The target is a DUF7668 domain-containing protein from Propionibacterium acidifaciens. Its binding site spans several strands, part of a helix and nearby loops, including the C-terminal end of the sequence shown.

Target sequence: MIRNENLPSSLVSSIQRIIDLIVEHNWAELSKDAPNSRVQWADMERELNSYGEDYATLPDDFIEKTHFGRLTSGGYWIDCPLWVVGHKTSDLEVQMEAFQKDSDAKWDIQIDDIRVP

Starting design, a 68-residue minibinder: MIKFKSERDEVKYEPSKEFVKLFEKLKKEGKNDKKVRKKARHVLKSNKNREVPEHYKRLLKEIKKLLK

The predicted pose of the binder on its target:
């Protein structure tokens, strides 16, 4: 099987930053970096606290467990599991959409939900 | 959780491969596998207050029934 599709490296970097802010409960920075998100930060915090896990920053190979696809509007949808200590994914998943600004390699990320799918 | 509509909402609630695997494991292994039962409880807990499609509601109901 040949895999022909990868996320742009700039998007991978942006996802890393967003997830790291989520696991740090840094809602102030998330309000700046993902201002158009569809989820309330209080709901995110409640979900993060619901399962007794200590979530970690993303490992370098996190994309291997991430699901994504193209939006007809020109961006990506991205479903990224949170990770825990020991290089393992958890049951909890952050669901996002990403849209590229012009050619400056910046991505507008919109968090849609955090849930166990 | 509060949402407004987006294009991805059409994709979000198709049964995932992980969900299908979980469901089949519950049917096959019954109540004996603690890890599978724990994940099933997390699925139910996470989705109970969400607006989900009717087909997803039916799957959640079946999981709830299997856990009893």
């Amino acid at each position: 099987m040949i895999r022909n599709e990868n996320l742009p490296s700039s998007l991978v970097s942006s996802i890393q930053r967003i997830i790291d802010l989520i696991v740090e409960h840094n809602w102030a920075e998330l309000s700046k970096d993902a201002p158009n998100s569809r989820v309330q930060w209080a709901d995110m915090e409640r979900e993060l606290n619901s399962y007794g896990e200590d979530y970690a920053t993303l490992p370098d190979d996190f994309i291997e467990k991430t699901h994504f696809g193209r939006l007809t509007s020109g961006g990506y949808w991205i479903d990224c599991p949170l990770w825990v200590v020991g290089h393992k994914t958890s049951d909890l998943e952050v669901q996002m959409e990403a849209f590229q600004k012009d050619s400056d390699a910046k991505w507008d990320i919109q968090i849609d939900d955090i849930r166990v799918p | 959780m509060i949402k407004f509509k987006s294009e991805r909402d059409e994709v979000k609630y198709e049964p995932s491969k992980e969900f299908v695997k979980l469901f089949e494991k519950l049917k096959k292994e019954g109540k004996n596998d603690k890890k599978v039962r724990k994940k099933a409880r997390h699925v139910l807990k996470s989705n109970k207050n969400r607006e989900v499609p009717e087909h997803y509601k039916r799957l959640l109901k079946e999981i709830k029934k299997l856990l009893k």

All structures and effects below come from prediction, not measurement, and real binding may differ. Each round alters the template, the best design so far. Substitutions are always in the binder.

## Round 1

In the Glu7His, Arg8Leu, Tyr13Met variant, the binder's predicted hold on the target is far weaker. No reliable pose emerges. In the template, Glu7 hydrogen-bonds to target Thr72 and Ser73, Arg8 pairs with target Asp79, and Tyr13 rests against target Arg115. Leucine cannot keep that salt bridge, one possible cause.

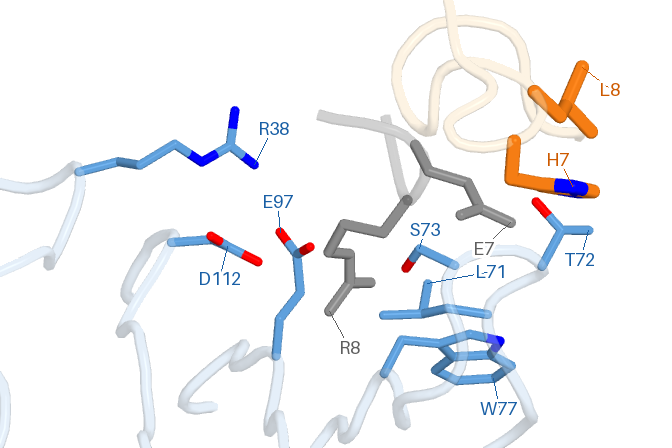
Arg8Leu and Glu7His overlaid on the earlier pose near target Thr72, Trp77 and Glu97, with old side chains gray, new ones orange and target residues blue. These views use one predicted model apiece and draw its polar contacts as dashes; the text goes by what most predictions agree on, which may be fewer bonds.

## Round 2

Next come Lys3Leu, Val11Ile and Phe19Tyr. Predicted call: essentially no change in binding. Leu3 gains contact with target Arg38 and Gln40, Ile11 with target Trp77, and Tyr19 sits closer against target Pro117. Binder Lys12 loses its salt bridge to target Asp113 and binder Arg8 leaves target Trp77, perhaps cancelling the gains. The template stays.

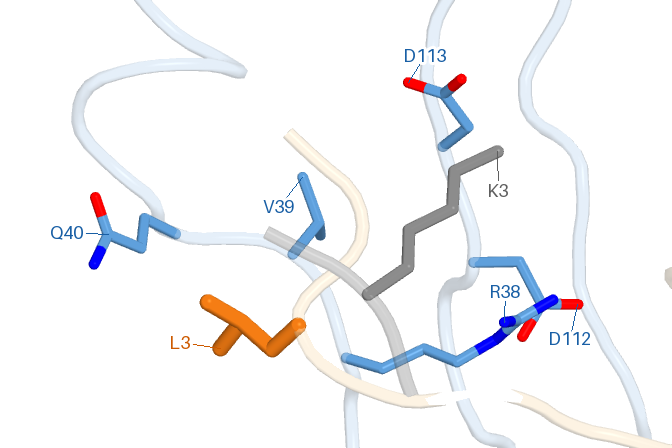
Lys3Leu near target Arg38, Val39 and Gln40.

## Round 3

Incorporating Lys12Gln, His42Arg and Val43Ile is expected to boost affinity. Gln12, in helix 1, trades a salt bridge with target Asp113 for hydrogen bonds to target Gln95 and Arg115. In helix 2, Arg42 keeps histidine's contact with target Tyr51 and Val116 and adds salt bridges to target Glu53 and Asp91, while Ile43 only grazes the target. A long, positive side chain plausibly suits this acidic patch, though its share is not isolated. All three carry forward.

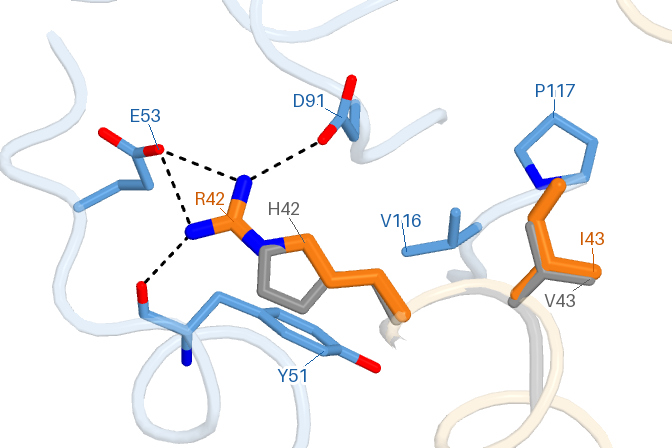
His42Arg and Val43Ile beside target Tyr51, Glu53, Asp91 and Val116.

## Round 4

With Val11Phe, Pro15Glu and Lys21Asn, predicted engagement with the target intensifies. Valine by now touches target Trp77, and the larger Phe11 ring reaches target His67 as well. Glu15 hydrogen-bonds to that histidine, despite lying near the like-charged target Glu93. Position 21 makes no lasting contact either way.

The pose shifts: binder Glu7 leaves target Thr72, binder Arg8 gains a salt bridge to target Glu97, and binder Gln12 bonds to target Asp79. Helix 1 may simply sit better this way. This becomes the template.

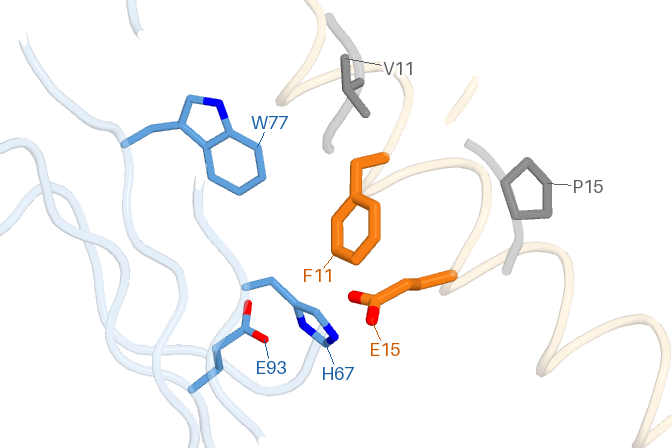
Val11Phe and Pro15Glu near target His67, Trp77 and Glu93, with the old binder overlaid on the new pose.

## Round 5

Once Phe11Met and Arg50Ala are introduced, the modelled interaction weakens sharply. The binder cannot be placed with confidence. Methionine gives up the aromatic ring, and alanine cannot replace the salt bridges from loop residue Arg50 to target Glu47 and Asp113. Either loss could be responsible.

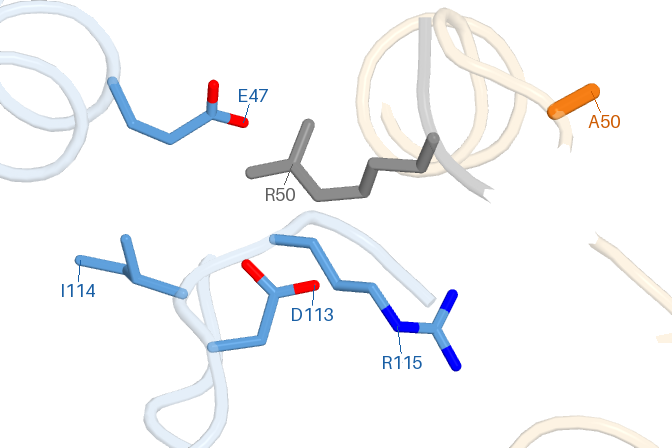
Arg50Ala overlaid on the earlier pose by target Glu47, Asp113, Ile114 and Arg115.

## Round 6

If Lys39Arg, Arg42Trp and Ile43Trp are engineered in, the target is predicted to find the binder a far looser partner. Arg39 adds a hydrogen bond to target Pro117, and Trp43 touches the same residues as isoleucine. Trp42 still lies against target Tyr51 and Val116 but loses the salt bridges to target Glu53 and Asp91, suggesting that bulk cannot replace charge here.

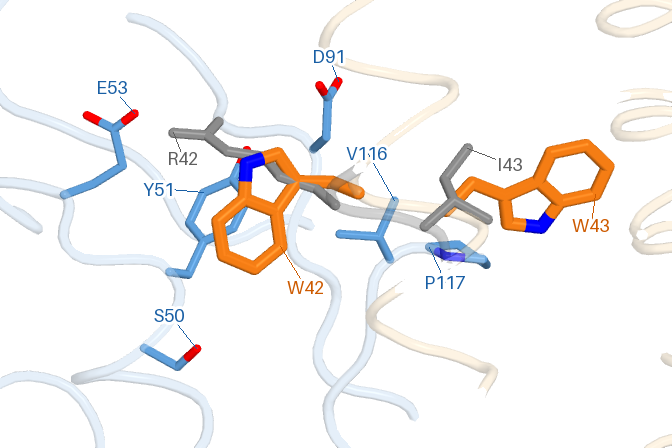
Arg42Trp and Ile43Trp beside target Tyr51, Glu53, Asp91 and Val116.

## Round 7

In the Arg8Phe, Ile43Val, Tyr56Ser variant, the computed hold is much weaker. Its placement is uncertain. Phenylalanine cannot reproduce Arg8's salt bridges to target Asp79, Glu97 and Asp112, and serine is probably too short for Tyr56's hydrogen bond to target Arg115. Valine, present at 43 in the starting design, seems a lesser suspect.

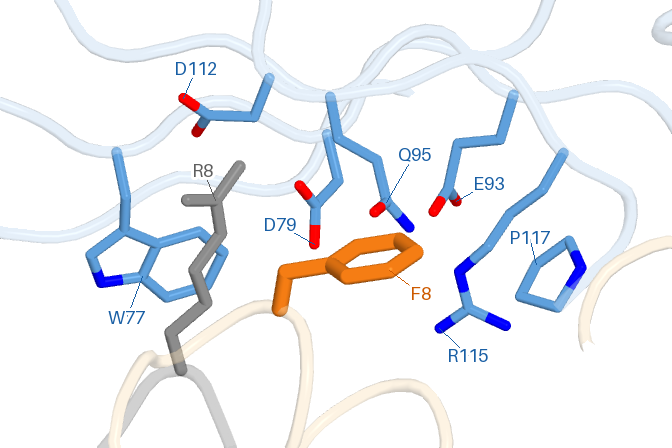
Arg8Phe overlaid on the earlier pose near target Trp77, Asp79 and Asp112.

## Round 8

Phe11Tyr, Glu15Leu and Arg50Trp go in together. Predicted call: greatly reduced binding. No dependable pose results. Tyrosine adds a hydroxyl to the ring facing target His67 and Trp77, leucine cannot hydrogen-bond to that histidine, and tryptophan removes Arg50's charge. Their effects cannot be separated.

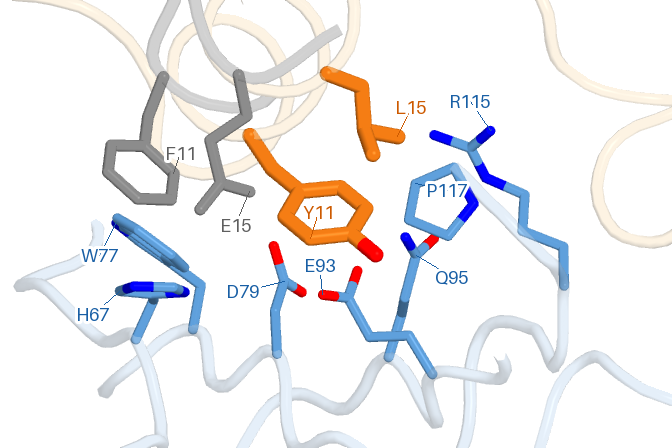
Phe11Tyr and Glu15Leu overlaid on the earlier pose near target His67, Trp77 and Glu93.

## Round 9

Incorporating Arg8Lys, Phe11Val and Arg42Gln is expected to cut affinity steeply. The binding arrangement is unresolved. Lysine keeps the charge but lacks arginine's broad hydrogen-bonding group, valine shrinks the surface offered to target His67 and Trp77, and glutamine cannot form salt bridges. Both helices probably lose grip.

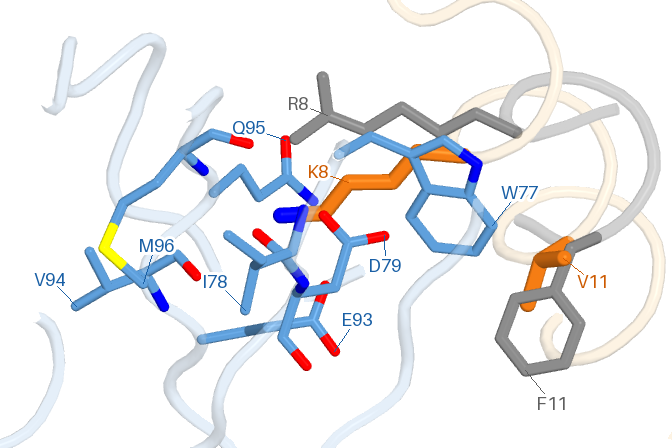
Arg8Lys and Phe11Val overlaid on the earlier pose near target Trp77, Asp79 and Met96.

## Round 10

With Lys39Asn and Ser46Trp, predicted engagement fades markedly. No convincing complex appears. Lys39 lies against target Asp91 in the template, while the small Ser46 hydrogen-bonds to target Glu47 and the backbone of target Val116. Tryptophan may be too large for that space.

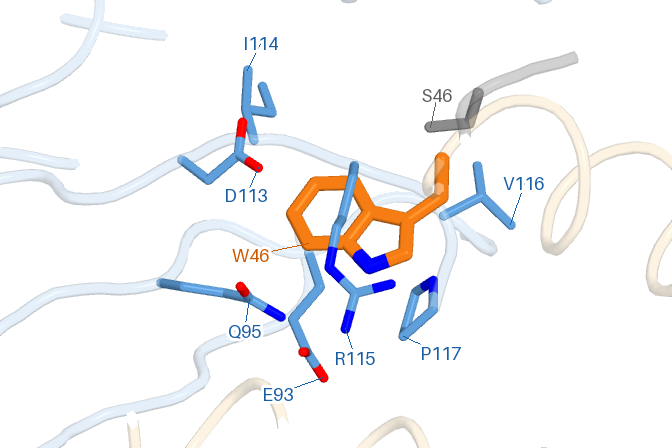
Ser46Trp overlaid on the earlier pose near target Arg115, Val116 and Pro117.

## Round 11

Once Glu15Val, Asn47Thr and Arg50Gln are introduced, the modelled interaction weakens greatly. The pose is again in doubt. Valine cannot keep the hydrogen bond to target His67, threonine may miss Asn47's bonds to target Arg115 and Val116, and glutamine is polar but lacks Arg50's charge.

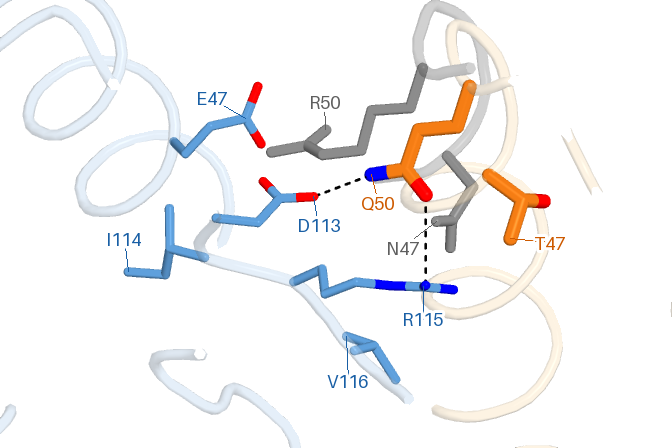
Arg50Gln and Asn47Thr near target Glu47, Asp113, Arg115 and Val116.

## Round 12

If Ser16Leu and Glu18Ala are engineered in, the target is predicted to find the binder a tighter partner. Leu16, like serine, only brushes target Pro117, and position 18 has no persistent contact. Elsewhere, binder Gln12 gains a hydrogen bond to target Arg115 and binder Ile43 loses touch with target Pro117. The contacts do not clearly explain the gain, though both new residues favor helices and might steady helix 1. Both join the template.

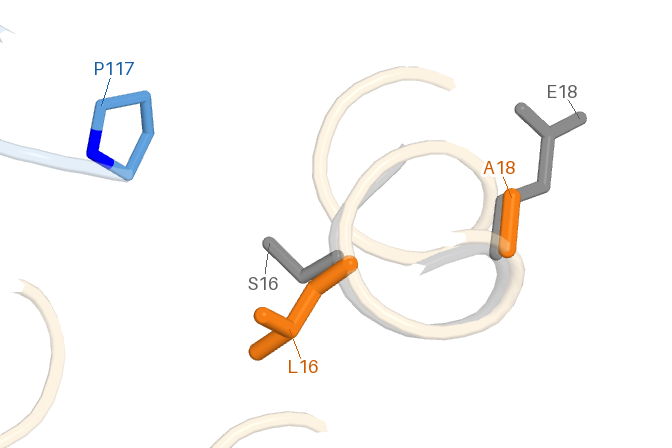
Ser16Leu and Glu18Ala with target Pro117.

## Round 13

In the Arg8Phe, Phe11His variant, the predicted hold is weaker. Phe8 keeps contact with target Trp77 but forfeits the salt bridges. His11 stays against target His67 and Trp77 and adds a hydrogen bond to target Asp79, which may partly compensate. The template stands.

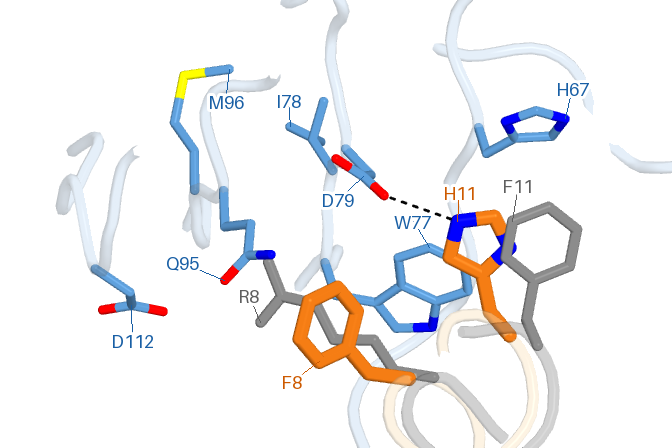
Arg8Phe and Phe11His beside target His67, Trp77, Asp79 and Asp112.

## Round 14

Next are Arg8His, Gln12Asn and Ile43Met. Predicted call: much reduced binding. The pose moves, and neither His8 nor Met43 keeps a stable contact. The shorter Asn12 touches target Arg115 but loses glutamine's hydrogen bonds to it and to target Asp79. Reach appears to matter along helix 1.

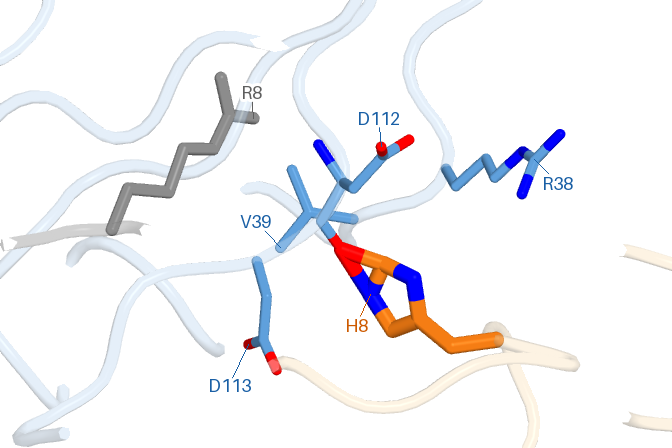
Arg8His near target Arg38, Asp112 and Asp113, with the old binder overlaid on the new pose.

## Round 15

Incorporating Arg8Ile, Asn47Lys and Tyr56His is expected to lower affinity severely. No trustworthy pose is found. Isoleucine offers no charge to the acidic residues around position 8. Asn47 and Tyr56 both hydrogen-bond to target Arg115 in the template, and lysine could repel it while histidine may fall short.

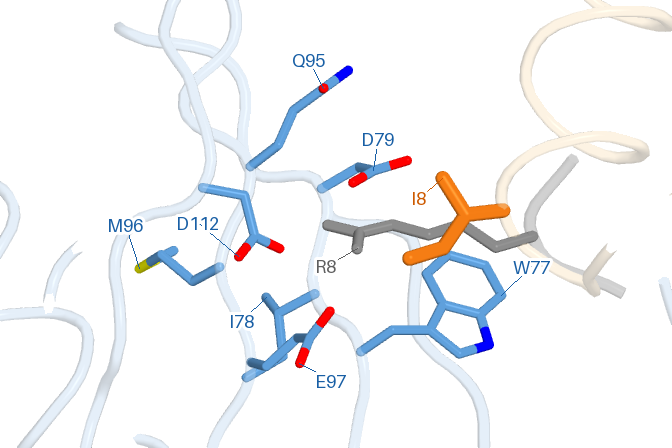
Arg8Ile overlaid on the earlier pose near target Trp77, Asp79, Glu97 and Asp112.

## Round 16

With Leu16Tyr and Ser46Trp, computed engagement fades drastically. The binder has no clear placement. Leu16 is peripheral, whereas Ser46 now also hydrogen-bonds to target Tyr51. A second collapse with Trp46 supports crowding as the cause, although it is never tested alone.

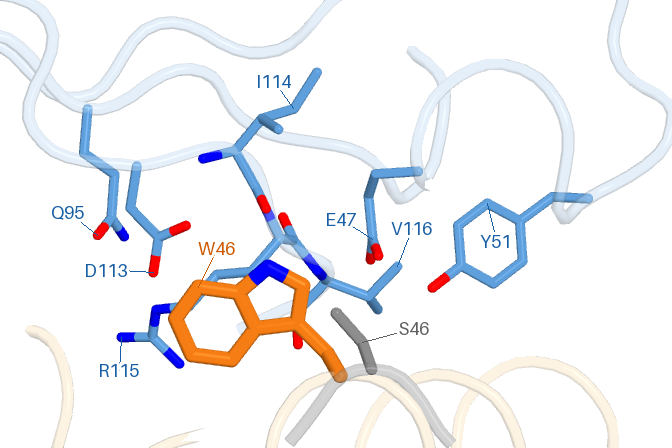
Ser46Trp overlaid on the earlier pose among target Glu47, Tyr51 and Val116.

## Round 17

Once Gln12Asp, Arg42Lys and Arg50Tyr are introduced, the predicted interaction weakens heavily. The complex is poorly defined. Aspartate would put negative charge near target Asp79, lysine may not span target Glu53 and Asp91 as arginine does, and tyrosine cannot keep Arg50's salt bridges.

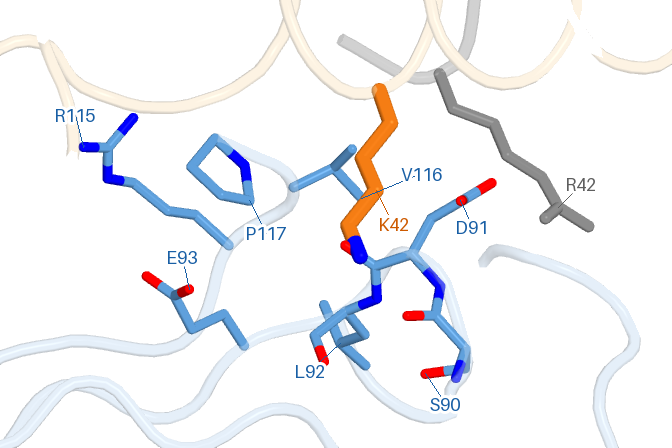
Arg42Lys overlaid on the earlier pose near target Asp91, Glu93 and Val116.

## Round 18

If Arg8Ile, Gln12Arg and Leu16Phe are engineered in, the target is expected to find the binder a much looser partner. No firm pose emerges. Isoleucine again removes Arg8's salt bridges, and Phe16 adds bulk at the edge. Arg12 might pair with target Asp79 but could repel target Arg115, and it does not rescue the variant.

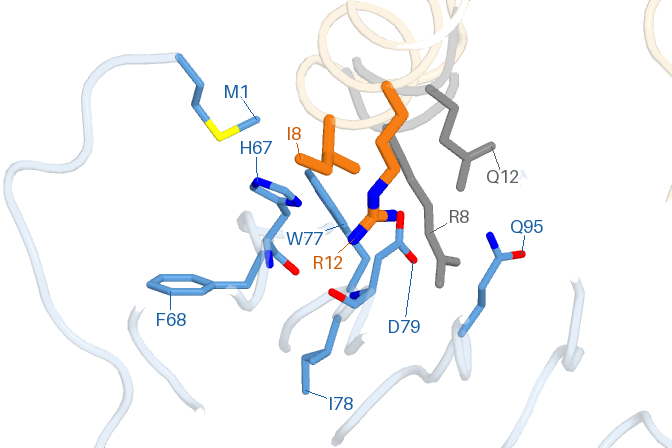
Arg8Ile and Gln12Arg overlaid on the earlier pose near target Trp77, Asp79 and Gln95.

## What the target wants

The best design comes from round 12. It carries Val11Phe, Lys12Gln, Pro15Glu, Ser16Leu, Glu18Ala, Lys21Asn, His42Arg and Val43Ile, and is predicted to bind far better than the start, with a confidently modelled interface.

Final sequence: MIKFKSERDEFQYEELKAFVNLFEKLKKEGKNDKKVRKKARRILKSNKNREVPEHYKRLLKEIKKLLK

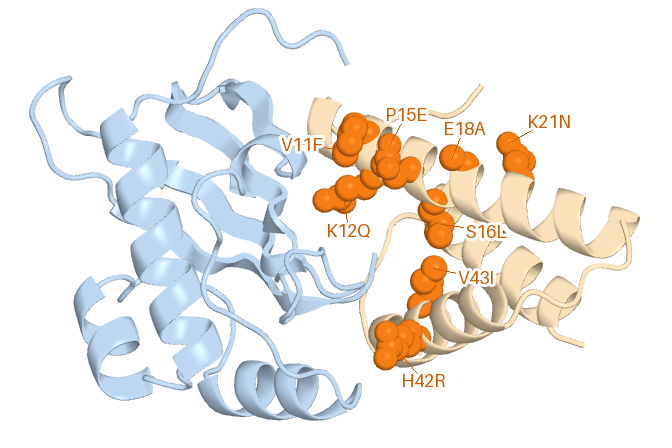
The final complex, with the target pale blue, the binder pale orange and side chains that differ from the start as orange spheres.

Since substitutions always come in groups, preferences at single positions are inferences. The predictions favor arginine at binder positions 8, 42 and 50, each facing its own acidic patch on the target: Asp79, Glu97 and Asp112 for the first, Glu53 and Asp91 for the second, and Glu47 and Asp113 for the third.

Around these, they favor phenylalanine at binder position 11 against target His67 and Trp77, neutral glutamine at 12 between target Asp79 and Arg115, and a modest hydrophobic side chain at 43 against target Val116. Binder Ser46, Asn47 and Tyr56 supply hydrogen bonds around target Arg115 and Val116.

The predictions argue against replacing those arginines, even with lysine at 8 or 42, against putting tryptophan into the helix 2 contact face, and against shortening or charging position 12.